Mutating a nanobody against a DUF6898 protein

The target is a DUF6898 domain-containing protein from Rhodospirillaceae.

Target sequence: MSRHPGYSPTGRQVLFEFVYQGAYVKVSAIDPETGTEVSIVGDPTRGREALKWVAANKLAYVLKRGGAKGGGATR

Starting nanobody, numbered sequentially along the chain: QVQLQESGGGLVQAGGSLRLSCAASGITFSGNMMAWYRQTPGKQRERIAIILLDGKINYVDSVKGRFTISRDDAKNTMYLQMNSLIPEDTAVYYCNLLKKRGGDVIRFWGRGTQVTVSS

All structures and binding effects described here come from prediction, and none has been measured in a laboratory.

The first round makes the mutation R107Q in the nanobody's CDR3, which is predicted to be strongly deleterious. In the starting design, R107 lies against target E17 and forms salt bridges with both E17 and E37. Glutamine is shorter and uncharged, so lost charge pairing is a plausible cause, but the model cannot place this variant reliably. The starting design remains the parent.

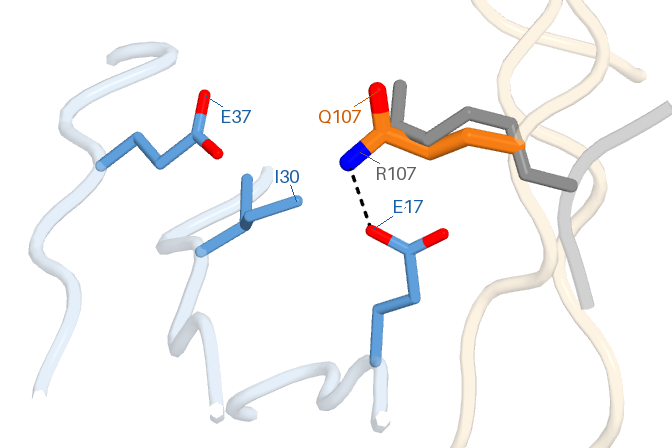
R107Q near target E17, I30 and E37, with the old side chain gray, the new one orange and target residues blue. Here and below, any dashes link polar atoms that lie close in one sampled model; some don't hold up in repeat predictions, and the text doesn't count them.

Combining M33D in CDR1 with K100P in CDR3 is also predicted to be strongly deleterious. The parent's M33 rests on target P32, and its K100 on target L15. Aspartate brings charge to a nonpolar contact, while proline constrains the backbone. The modelled complex is too uncertain to interpret, and either mutation could be responsible.

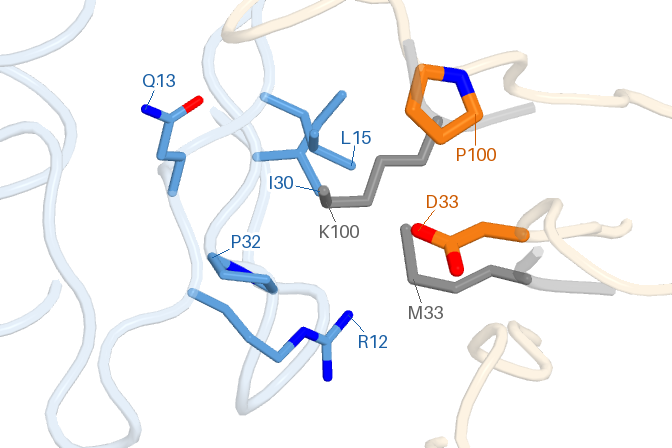
M33D and K100P, with target Q13, L15 and P32.

G103V, in CDR3, is predicted to be beneficial. The glycine makes a main-chain hydrogen bond with F16, on a target strand. Valine keeps that bond and adds side-chain packing against F16, which probably explains the gain. This variant becomes the parent.

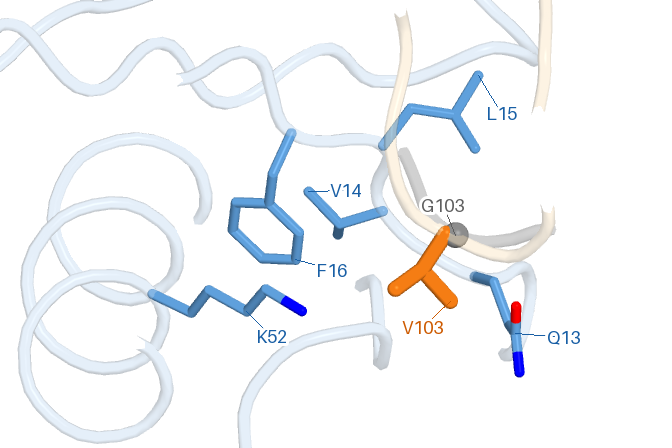
G103V beside target Q13, L15, F16 and K52.

The next round tries R107N, and the predicted effect is strongly deleterious. Asparagine trades the salt bridges with target E17 and E37 for hydrogen bonds to E17 and the target's terminal R75. Nanobody Y37 and R45 also reach R75, and nanobody M33 packs against target P32. These additions apparently cannot replace the charge pairs.

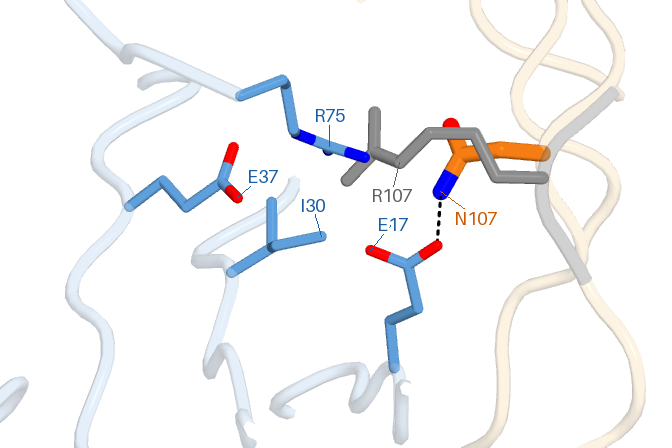
R107N with target E17, E37 and R75.

Together, N58Y in CDR2 and V105L in CDR3 are predicted to be deleterious. N58 hydrogen-bonds to the backbone of target T34, which tyrosine only grazes. Leucine preserves the valine's packing on target L15 and E17 and its main-chain bond to F16. Elsewhere, nanobody R47 gains a salt bridge to target E37 and nanobody L52 meets target G35, but V103 loses its packing on target F16 and D104 its salt bridge to target K52. The larger side chains may shift the fit, though their effects cannot be separated.

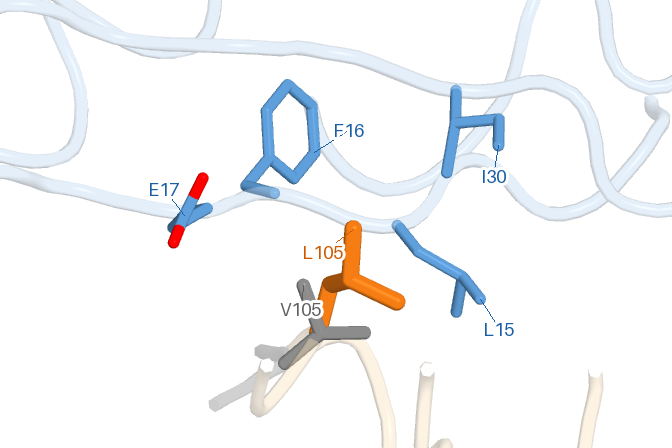
V105L with target L15, F16, E17 and I30.

For K100Y alone, the prediction is strongly deleterious. Tyrosine still lies against target L15 and adds a hydrogen bond to target Q13, while nanobody V103 stops packing on target F16. These small changes do not readily explain so large a penalty. Lysine's charge or its slender, flexible shape may matter.

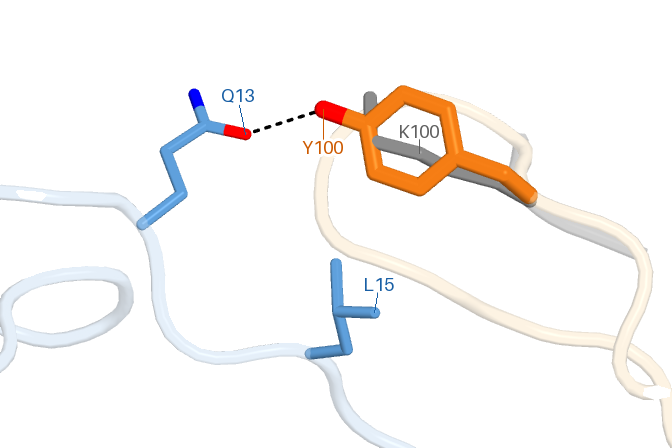
K100Y beside target Q13 and L15.

D54S, in CDR2, is predicted to be neutral. Neither aspartate nor serine makes a lasting contact with the target, so the charge removed has no steady partner there. The parent is unchanged.

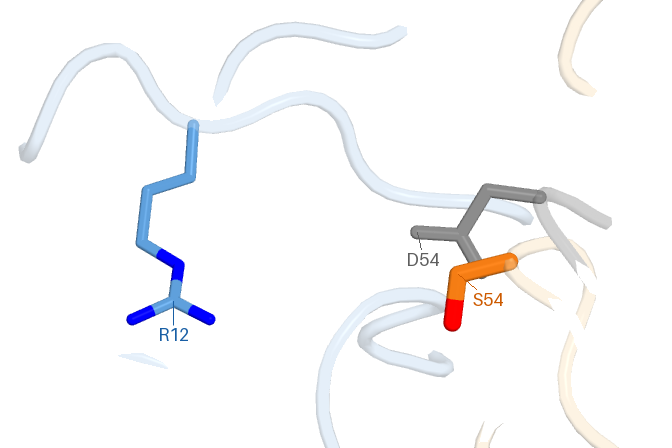
D54S with target R12.

R107H is predicted to be deleterious, though less severely than R107N. Histidine retains packing on target E17, bonds to it through backbone and hydrogen-bonds to target E37, but both salt bridges disappear. Nanobody R47 gains packing on target G35, and V103 loses it on target F16. A mostly uncharged ring seems only a partial substitute for arginine between two carboxylates.

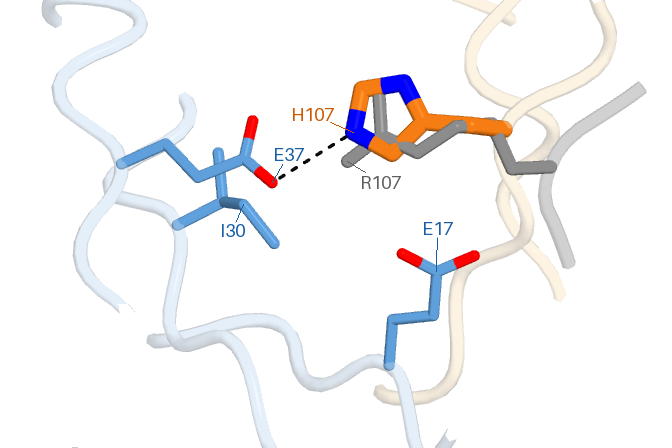
R107H with target E17, I30 and E37.

With N58Q, the predicted effect is neutral. The longer amide gives up the hydrogen bond to the backbone of target T34 and only brushes E33 and T34. That bond therefore appears to contribute little, and the parent keeps its asparagine.

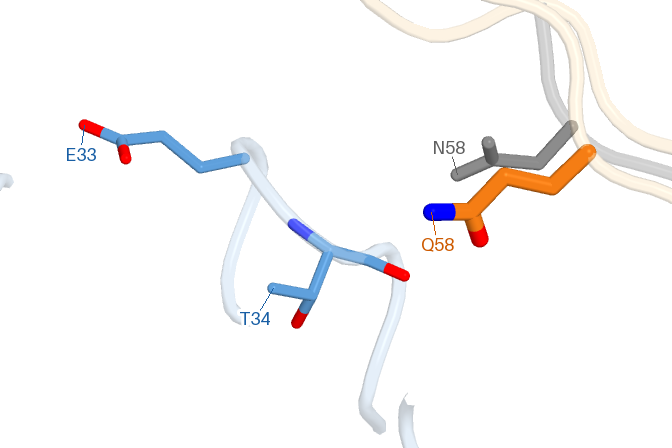
N58Q beside target E33 and T34.

Pairing G102V with R107N, both in CDR3, is predicted to be strongly deleterious. In the parent, G102 lightly touches target L15 and R107 pairs with target E17 and E37. No dependable binding geometry emerges for the variant. Since R107N carries a large penalty alone, this round says little about valine at 102.

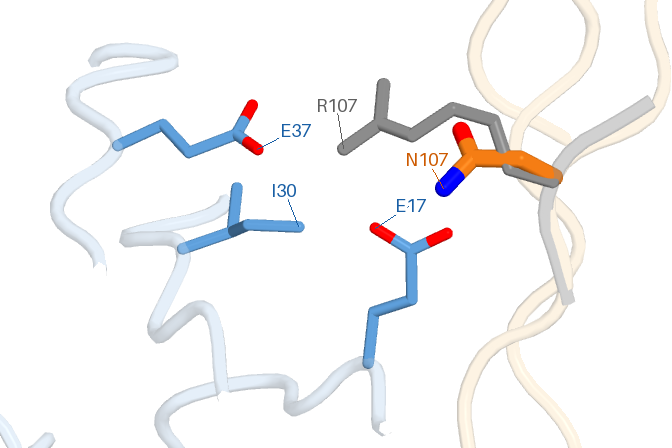
R107N laid onto the parent's pose, with target E17, I30 and E37.

D54G comes out neutral in the prediction. Glycine, like aspartate and serine, has no persistent target contact here, suggesting that binding depends little on this side chain. The parent still carries only G103V.

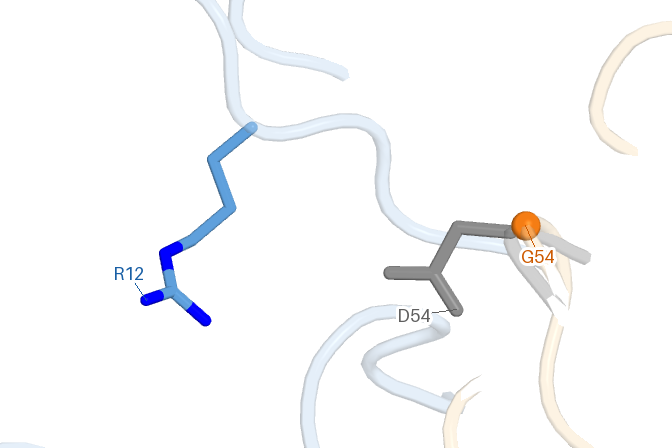
D54G with target R12.

The CDR3 mutations R101V and D104E are jointly predicted to be beneficial. Position 101 has no stable target contact before or after. D104 forms salt bridges with R48 and K52 on a target helix, and glutamate, one methylene longer, keeps both while also packing against target F18 and K52. Nanobody R47 gains packing on target G35, and V103 loses it on target F16, a loss that is evidently tolerable. The contacts point toward D104E, but neither mutation is tested alone. Both enter the new parent.

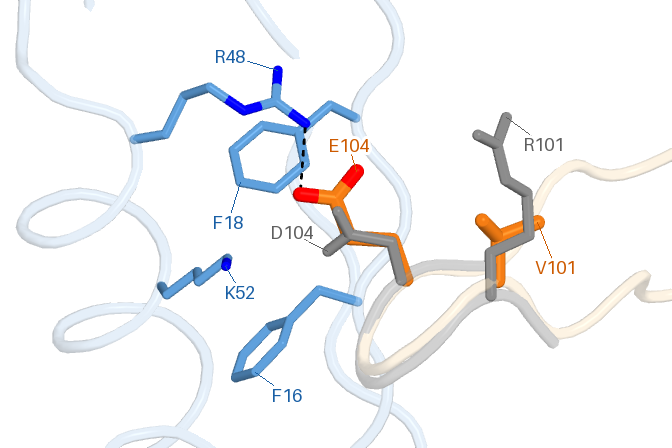
R101V and D104E, with target F16, F18, R48 and K52.

A strongly deleterious outcome is predicted for K100Q with E104W. Glutamine keeps the lysine's packing on target L15. Tryptophan lies against target F16, F18 and K52 but cannot form the glutamate's salt bridges to R48 and K52. Broader packing may be a poor exchange for those pairs, although losing the nanobody's lysine could also account for the result.

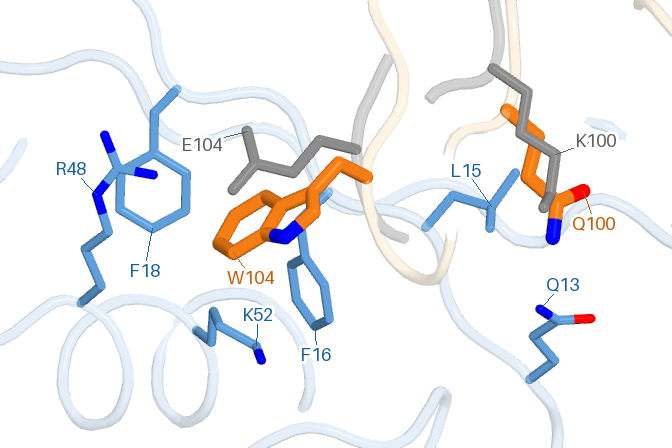
K100Q and E104W, with target L15, F16, F18, R48 and K52.

L53I in CDR2, combined with K100Y, is likewise predicted to be strongly deleterious. L53 skims target L15 and P32, whereas isoleucine holds no regular contact. Tyrosine again packs on target L15, as lysine does. The earlier result for K100Y alone suggests it could explain the penalty, leaving the effect of L53I unresolved.

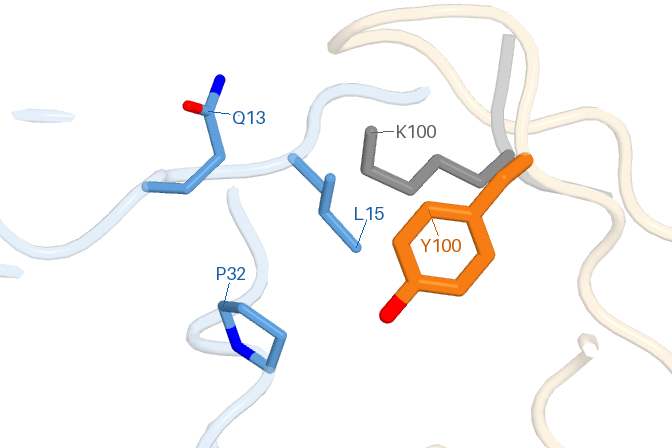
K100Y with target Q13, L15 and P32.

N58T is predicted to be neutral and is not carried forward. Threonine makes only slight contact with target T34 and loses the hydrogen bond to its backbone. As with glutamine, that bond looks dispensable.

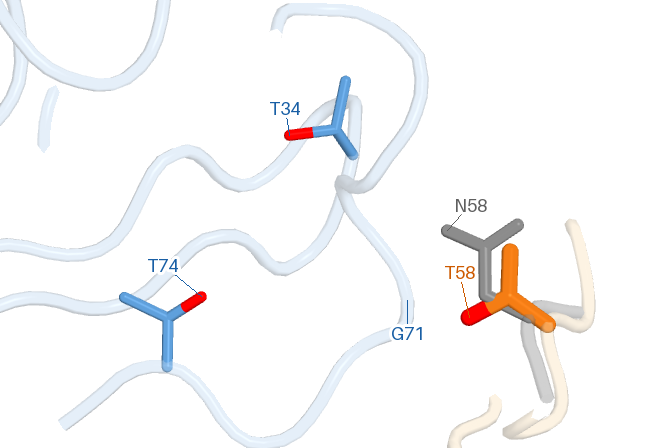
N58T with target T34, G71 and T74.

The mutation V103D is predicted to be beneficial. In the current parent, V103 packs against target Q13 and makes the main-chain bond to target F16. Aspartate gives up the packing, keeps the bond and adds a salt bridge to target K52. A second acid beside nanobody E104 probably complements this positive patch better than valine does. The variant becomes the parent.

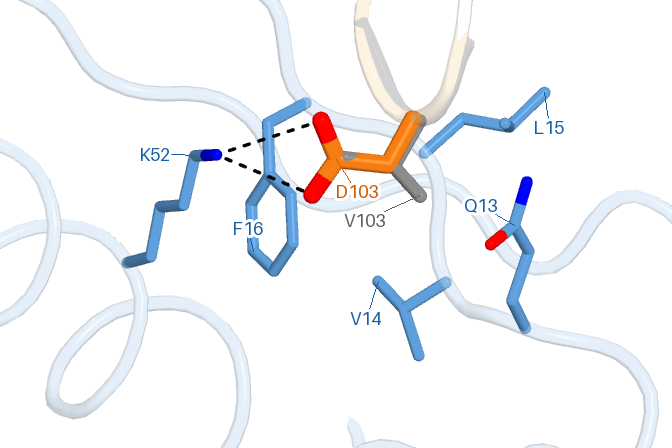
V103D beside target Q13, F16 and K52.

The best design overall carries R101V, G103D (reached by way of valine) and D104E. It is predicted to be a large improvement on the start, and its interface is modelled with confidence.

Final sequence: QVQLQESGGGLVQAGGSLRLSCAASGITFSGNMMAWYRQTPGKQRERIAIILLDGKINYVDSVKGRFTISRDDAKNTMYLQMNSLIPEDTAVYYCNLLKKVGDEVIRFWGRGTQVTVSS

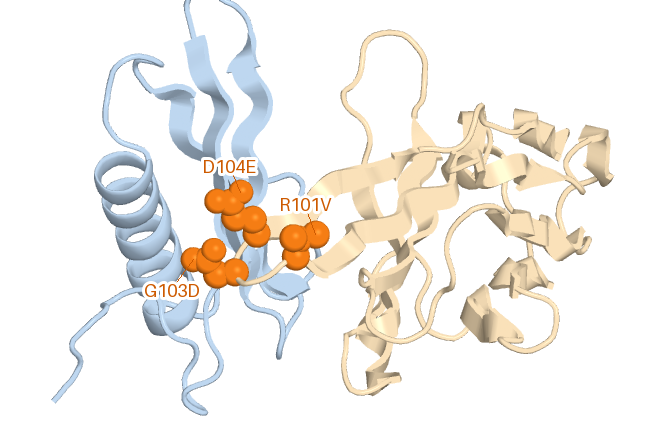
The final complex, with the target pale blue, the nanobody pale orange and side chains that differ from the start as orange spheres.

For this target, the predictions favor a CDR3 that pairs its main chain with the strand at F16 and matches the charges on either side. Nanobody positions 103 and 105 supply those backbone bonds, with V105 also packing on target L15 and E17, and G102 adds a backbone bond to target Q13. Acidic side chains are favored at 103 and 104, where aspartate reaches target K52 and glutamate reaches R48 and K52 while lying against F18. Arginine is favored at 107, facing target E17 and E37, and lysine at 100, against target L15, although the contacts leave the preference for lysine unexplained.

Outside CDR3, framework R47 and CDR2 L52 meet target G35 and T34, respectively, but neither is tested by mutation. Nanobody position 54 tolerates serine or glycine, and 58 tolerates glutamine or threonine. The predictions argue against glutamine, asparagine or histidine at 107 and tyrosine at 100. They also disfavor proline or glutamine at 100, aspartate at 33, tryptophan at 104, and tyrosine at 58 with leucine at 105, but that evidence comes only from paired mutations.